Designing a nanobody against a Streptomyces DUF952 protein

The target, a DUF952 domain-containing protein from Streptomyces: MIFHVVPLDDWLLAPDRPYSPRVLAEGGFIPCTAYESQALAIADTRFREAVGPVMTLMIDEHRLDARLRWEPSPQIYGRINRSAVAGMLEVERDHEGRALALAVWS

The starting nanobody, numbered sequentially along its chain: QVQLQESGGGLVQAGGSLRLSCAASGRTSNILLLGWFRQAPGKEREFVAAVFMSGGRPYNADSVKGRFTISRDNAKNTVSLQMNSLKPEDTAVYYCAAYYDDIEEPQIVWYWGQGTQVTVSS

The two are predicted to dock like this:
């Protein structure tokens, strides 16, 4: 299981196509984390100003169509097929955008 | 699996209102988000509004904020989209959509309704 932080509205764009974030186009890969705590830290540092819900994708690496490399953190070299997402966690944020916790949907 | 049934589409003049409804049936306990996308001719399907099934929190696309209101009835797994101050650019097929946690092959997938046409004339 690997983790990737996305704004919900970005995830909802073009739902019929594999997910293709700007970071993929700009850097050639999608940076991921091996642990939830690292994903929370990324949400706290890079998504403070995000408008709307911020999510953490739980990605089953065995279902990825794209190549995955560990350098040393997991990096996805391509788009994320929607079927690779096994779950999602919402980033709980305060009114200043600080990432406090990851919450399981239920 | 889950089935989605839309209703409430139609023809309306600019500035008018419509209310769409969507009822979800089947394995509804696994629905995470329930809401609406739309597709205008020659365009890709775009997000309109959804509710988180846990807690009923609404989330609207920027393009419809202040004009569209999504609400839900948890007891019936039903969402309604109140569309006010309609504009010609709101003309589209509106699809009910469920973001669903598939128990048999653990993954999260969209289930789509058949769509209902909304036409806004000037």
């Amino acid at each position: 299981m690997i983790f990737h932080v996305v704004p919900l509205d970005d995830w909802l764009l073009a739902p019929d196509r594999p997910y293709s974030p700007r970071v993929l186009a700009e850097g050639g890969f999608i940076p991921c984390t091996a642990y939830e705590s690292q994903a929370l830290a990324i949400a706290d540092t890079r998504f403070r100003e995000a408008v709307g819900p911020v999510m953490t994708l739980m990605i089953d690496e065995h279902r990825l169509d794209a190549r995955l490399r560990w350098e040393p953190s997991p990096q996805i070299y391509g788009r994320i097929n929607r079927s690779a997402v096994a779950g999602m966690l919402e980033v709980e944020r305060d009114h200043e955008g600080r990432a406090l916790a990851l919450a399981v949907w239920s | 699996q889950v089935q989605l049934q839309e209703s409430g589409g139609g023809l309306v003049q600019a500035g008018g209102s419509l209310r769409l409804s969507c009822a979800a049936s089947g394995r509804t306990s696994n629905i995470l988000l329930l809401g609406w996308f739309r597709q205008a001719p020659g365009k890709e399907r775009e997000f309109v509004a959804a509710v988180f099934m846990s807690g009923g929190r609404p989330y609207n696309a920027d393009s419809v904020k202040g004009r569209f209101t999504i609400s839900r009835d948890n007891a019936k797994n039903t969402v309604s989209l109140q569309m006010n101050s309609l504009k010609p650019e709101d003309t589209a097929v509106y699809y009910c959509a469920a973001y669903y946690d598939d128990i048999e092959e653990p993954q999260i997938v969209w289930y789509w309704g058949q769509g209902t046409q909304v036409t806004v004339s000037s």

All structures and binding outcomes here are computed predictions, untested by experiment.

Is L33→Y an upgrade? In the starting nanobody, our template, L33 of CDR1 rests against target W105. Prediction: No, a large downgrade. No reliable binding pose emerges. Tyrosine's rigid ring and polar tip may suit this spot less well than leucine does.

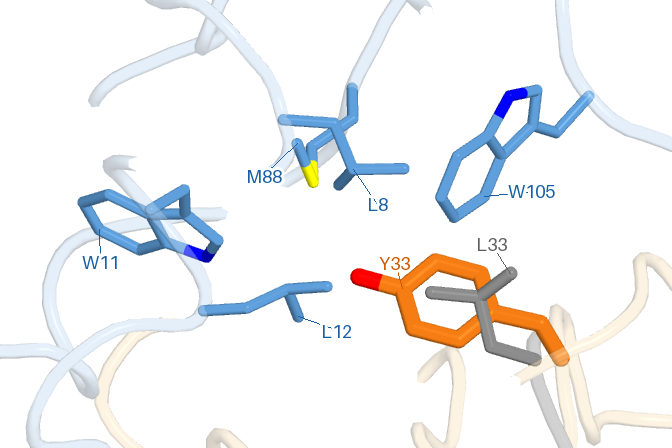
L33→Y overlaid on the template's pose near target L8, L12 and W105, with the old side chain gray, the new one orange and target residues blue. Dashes in these pictures mark polar contacts in a single prediction; only those that persist from model to model count as bonds in the text.

Weaker or stronger: the binder with I108→D? I108, in CDR3, lies against target A86 and G87 and makes a backbone hydrogen bond with target V85. Prediction: Much weaker. The model cannot place the binder with confidence. Burying a charge against this nonpolar stretch is probably costly.

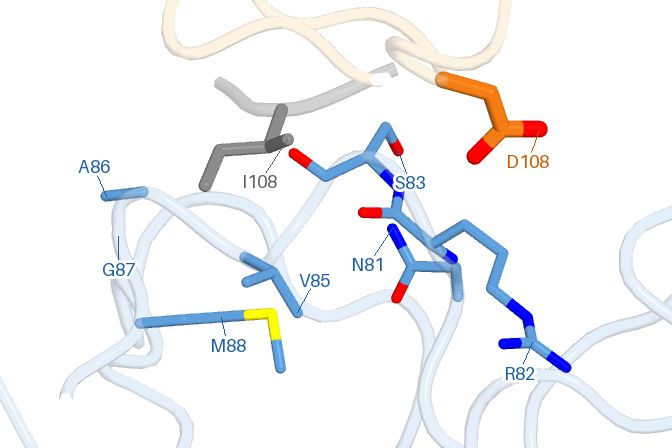
I108→D overlaid on the template's pose near target V85, A86, G87 and M88.

After Y59→Q, how well does this binder bind? Y59, in CDR2, covers target L8, L12 and P53. Prediction: Probably far less well than before. There is no dependable pose. Glutamine likely cannot replace the broad ring spanning those three nonpolar residues.

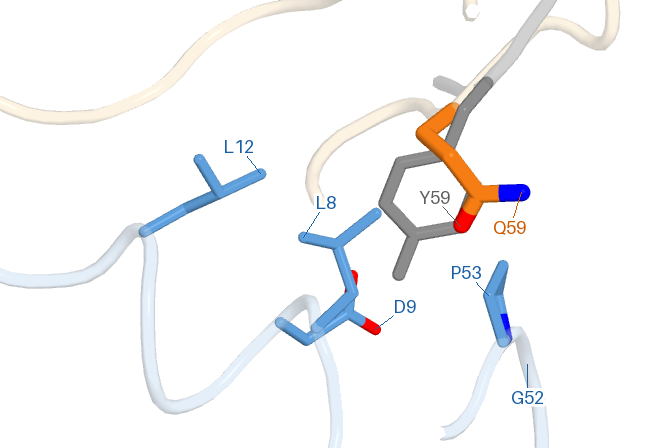
Y59→Q beside target L8, D9, L12 and P53.

Is G56→N an upgrade? G56, in CDR2, has no lasting contact with the target. Prediction: Yes, an upgrade. N56 has none either, while binder Y59 loses touch with target L12 and binder I108 with target A86. The contacts do not explain the gain. N56 joins the template.

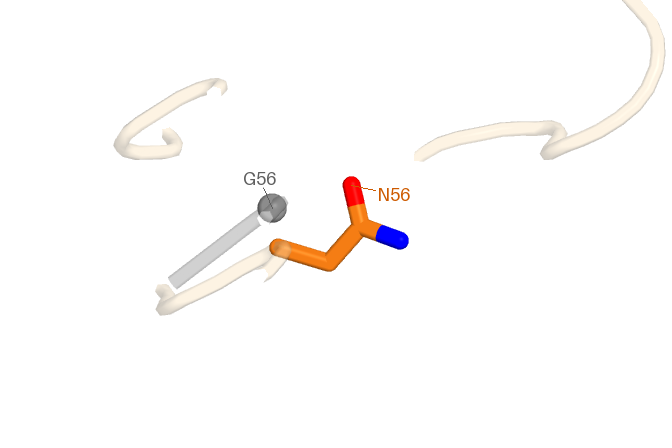
G56→N, with no target residue near enough to show.

Weaker or stronger: the binder with R57→G? R57, in CDR2, forms a salt bridge with target E90. Prediction: Much weaker. No convincing pose remains. Glycine removes the charge pair and may also loosen the loop.

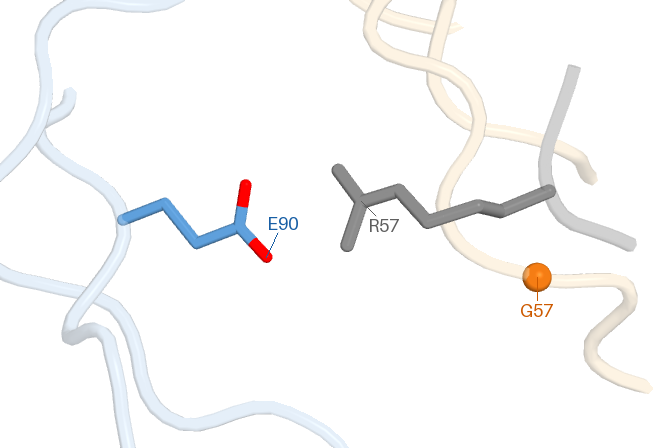
R57→G beside target E90.

After P106→N + Q107→R, how well does this binder bind? In CDR3, the backbone of P106 hydrogen-bonds to target R63, and Q107 leans on target S83. Prediction: Probably better than before. Both contacts survive, and the backbone of binder E105 now also bonds to R63, although binder R107 brings a like charge near that arginine. Replacing proline may let the loop settle better, but neither mutation can be credited alone. Both enter the template.

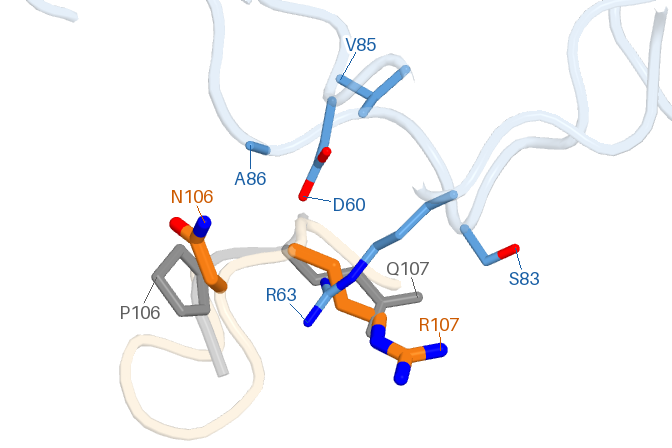
P106→N + Q107→R near target D60, R63 and S83.

Is Y59→G + N106→I an upgrade? Binder Y59 now touches target L8 and P53 and hydrogen-bonds to target D9, while binder N106 holds target R63 through its backbone. Prediction: No, a large downgrade. I106 keeps the backbone bond, but G59 makes no stable contact. The missing ring is the likelier cause, given the result with glutamine.

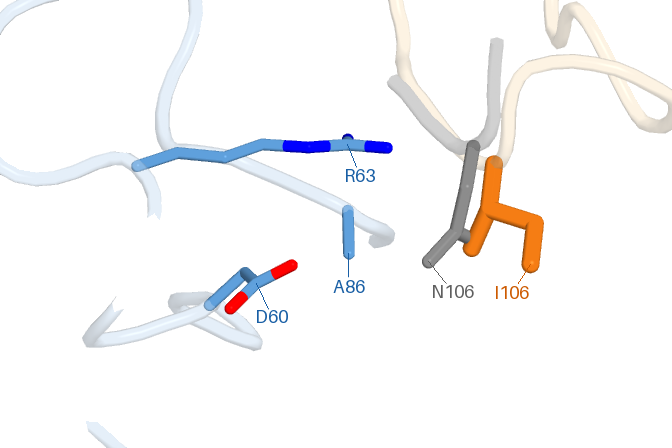
N106→I near target D60, R63 and A86.

Weaker or stronger: the binder with L33→E? Binder L33 still sits against target W105. Prediction: Much weaker. The model settles on no trustworthy pose. A carboxylate is presumably a poor partner for the tryptophan's nonpolar face.

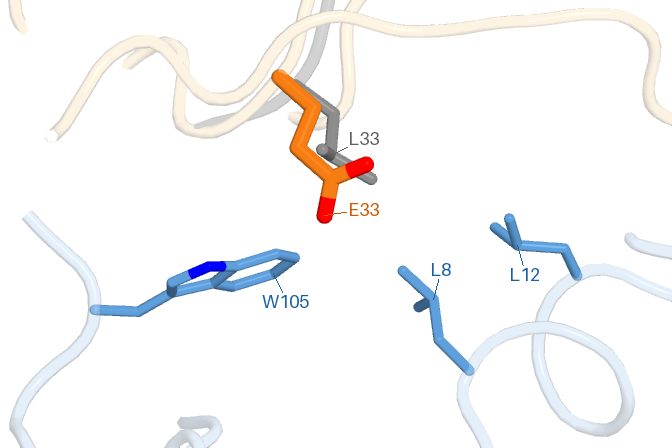
L33→E overlaid on the template's pose near target L8, L12 and W105.

After D101→N, how well does this binder bind? D101, in CDR3, has no consistent target contact. Prediction: Probably better than before. N101 only grazes target A86, which explains little. Shedding a negative charge may help near a target rich in acidic residues. The template takes on N101.

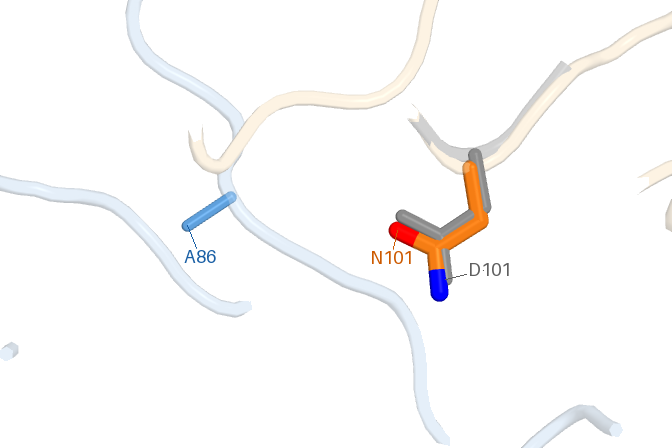
D101→N beside target A86.

Is S54→I + I108→F an upgrade? S54, in CDR2, just brushes target S106. Binder I108 has its backbone bond to target V85 and lies along target A86, G87 and M88. Prediction: No, a large downgrade. I54 hardly reaches target W105, and F108 keeps only G87 and M88, without the backbone bond. Binder W110 gains target P15, but binder D62 comes near the like charge of target D9. The pair may seat the binder less well, though we cannot divide the blame.

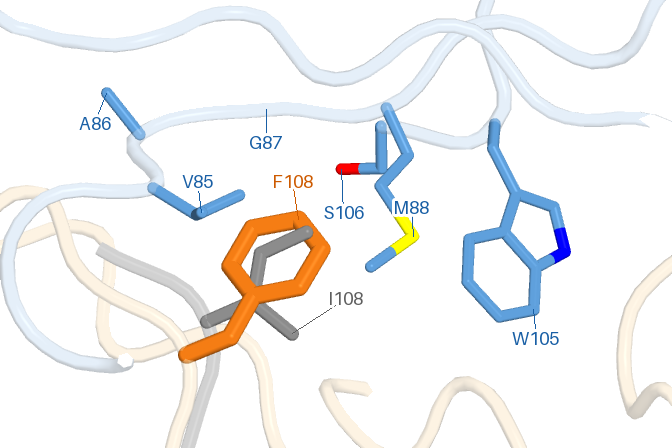
I108→F near target V85, A86, G87 and M88.

Weaker or stronger: the binder with L33→I + R57→L + Y59→W? On the target, these residues respectively touch W105, pair with E90, and contact L8, P53 and D9. Prediction: Much weaker. I33 reaches target L8 as well as W105, and W59 meets L8 and L12 while still bonding to D9. However, L57 only skims target P53, and binder I108 loses its backbone bond to target V85. The lost E90 salt bridge is a plausible cause, as with glycine, but is not isolated here.

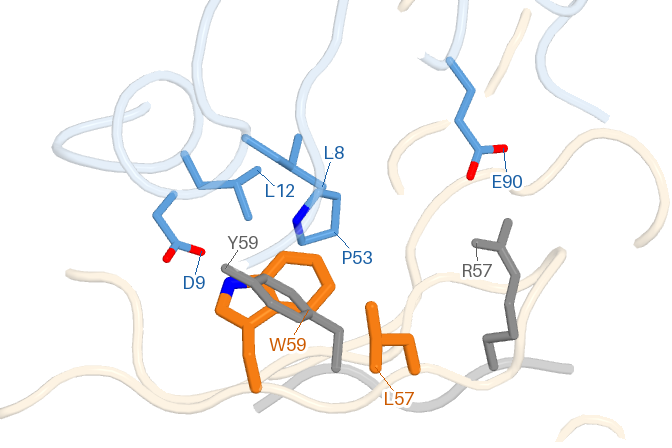
R57→L + Y59→W near target L8, D9, L12, P53 and E90.

After S54→R, how well does this binder bind? The template's S54 makes only glancing contact with target S106. Prediction: Probably about as well as before. R54 forms a salt bridge with target E92, but an exposed charge pair may barely repay the water it displaces. The template keeps serine.

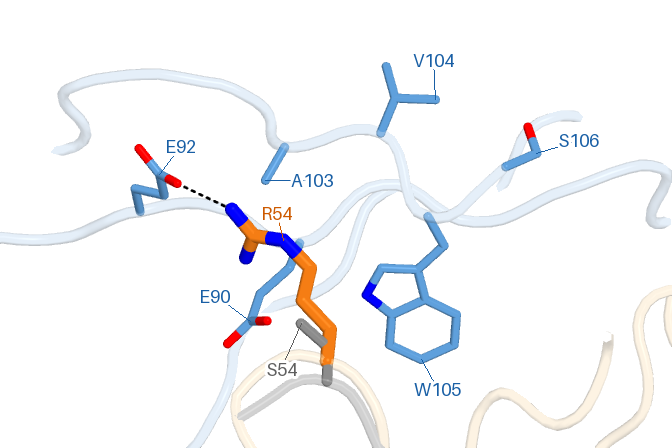
S54→R near target E92, W105 and S106.

Is L33→E an upgrade now that the template carries N101? Binder L33 again starts against target W105. Prediction: No, a large downgrade. The binder adopts a different pose, with E33 hydrogen-bonded to target S37. This again suggests that the surface around W105 does not welcome the charge.

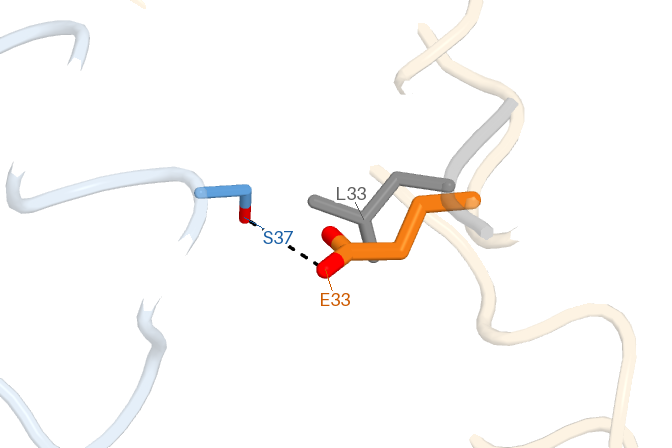
L33→E and target S37, with the two models superimposed.

Weaker or stronger: the binder with S54→Q + N101→V + N106→W? Binder S54 and N101 lightly touch target S106 and A86, respectively, and the backbone of binder N106 bonds to target R63. Prediction: Weaker. Q54 meets target W105, V101 loses contact, and W106 keeps its bond while settling on A86. Binder I108 loses its backbone bond to target V85, so CDR3 may be displaced, though no single mutation can be blamed.

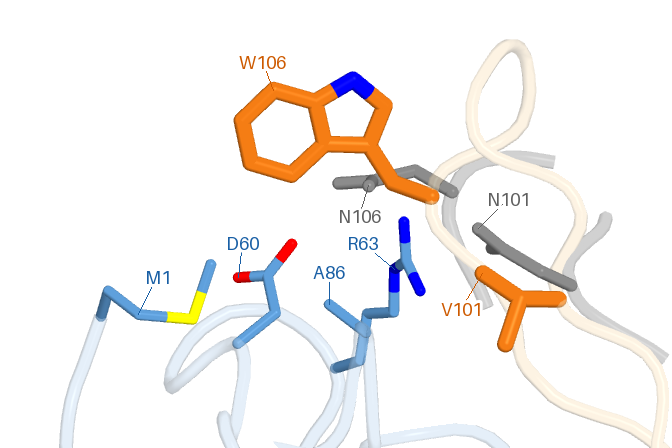
N101→V + N106→W near target D60, R63 and A86.

After N106→V, how well does this binder bind? Binder N106 contributes its backbone bond to target R63. Prediction: Probably about as well as before. Valine keeps that bond, and binder Y59 adds some packing against target D9. A backbone contact presumably tolerates several side chains. The template retains asparagine.

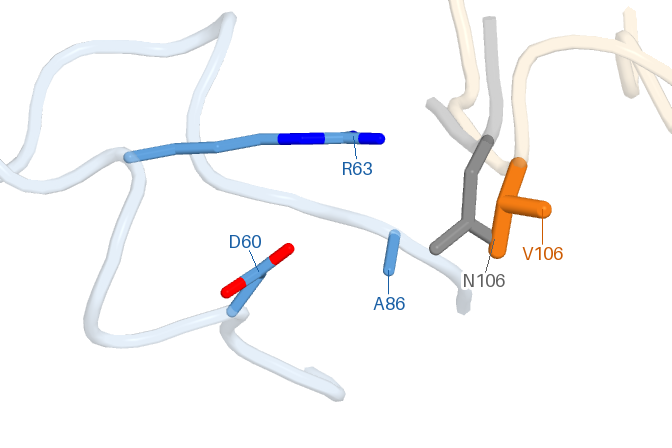
N106→V near target D60, R63 and A86.

Is F52→I + S54→R + I108→F an upgrade? F52, in CDR2, touches target L8, P53 and W105. Binder S54 grazes target S106, and binder I108 bonds to target V85 and lines A86, G87 and M88. Prediction: Yes, an upgrade. I52 keeps only W105, while R54 pairs with target E92 and also rests on W105. F108 gives up the backbone bond but covers V85 through M88. Binder Y59 gains packing on target D9 and binder W110 on target P15, while binder Y99 leaves W105.

R54 alone is predicted to change little, and F108 fares badly alongside I54, so the gain may depend on the combination. Perhaps the smaller I52 lets the others settle, but it is never tried alone. All three enter the template.

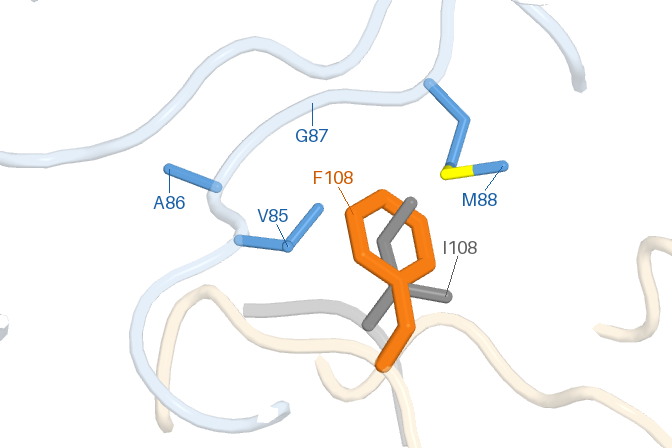
I108→F beside target V85, A86, G87 and M88.

Weaker or stronger: the binder with L32→A + L33→W + R54→K? All three template residues touch target W105, with L32 also meeting target S106 and R54 pairing with target E92. Prediction: Weaker. All three replacements still reach W105, and W33 adds target L12. But A32 loses S106, and K54 trades the salt bridge for a hydrogen bond to the backbone of target V104. Binder Y99 regains W105, and binder Y59 loses packing on target D9. Binder F108 recovers the V85 backbone bond but stops packing against V85 and A86. The lost packing and charge pair may outweigh the gains, and the template stands.

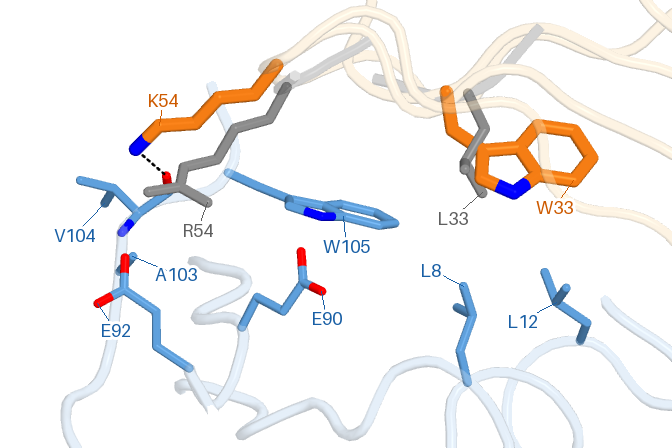
L33→W + R54→K near target L12, E92, V104 and W105.

The best design overall carries F52→I + S54→R + G56→N + D101→N + P106→N + Q107→R + I108→F. It is predicted to bind far better than the starting nanobody, with a confidently modelled interface.

Its sequence: QVQLQESGGGLVQAGGSLRLSCAASGRTSNILLLGWFRQAPGKEREFVAAVIMRGNRPYNADSVKGRFTISRDNAKNTVSLQMNSLKPEDTAVYYCAAYYNDIEENRFVWYWGQGTQVTVSS

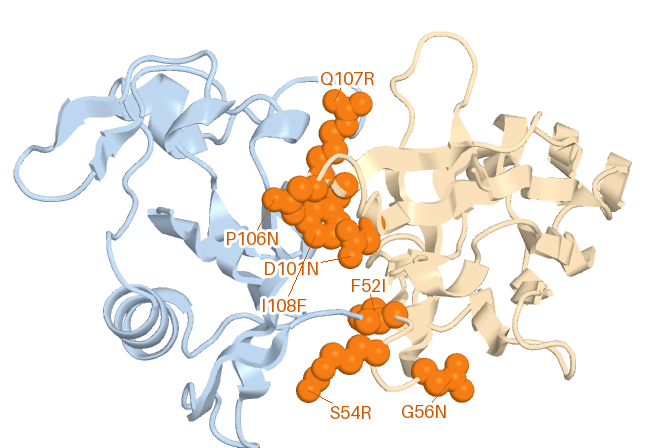
The final complex, with the target pale blue, the binder pale orange and side chains that differ from the start as orange spheres.

So what does this target want? The predictions favor nonpolar cover for target W105, supplied by binder L32, L33 and I52, and a tyrosine at binder position 59 against target L8, D9 and P53. They favor arginine at binder position 57 for target E90, while R54 opposite target E92 is part of a gain only in combination. Target V85 through M88 takes a hydrophobic side chain at binder position 108, isoleucine or, with suitable accompanying mutations, phenylalanine. Target R63 is held by the binder's backbone at 105 and 106, leaving some freedom of side chain at 106. Asparagine is favored at binder positions 56 and 101, for reasons the contacts leave open.

Other contacts persist without being tested by mutation. Binder F37, F47, W110 and W112 cover target L12 and P15, binder E44 and R45 pair with target R17 and D16, and binder Y99 meets target W11 and M88.

The predictions argue against an acidic residue at binder position 33 or 108, tyrosine at 33, and removing the ring at 59 or the arginine at 57. They also suggest judging each new contact by what the rest of the interface gives up for it.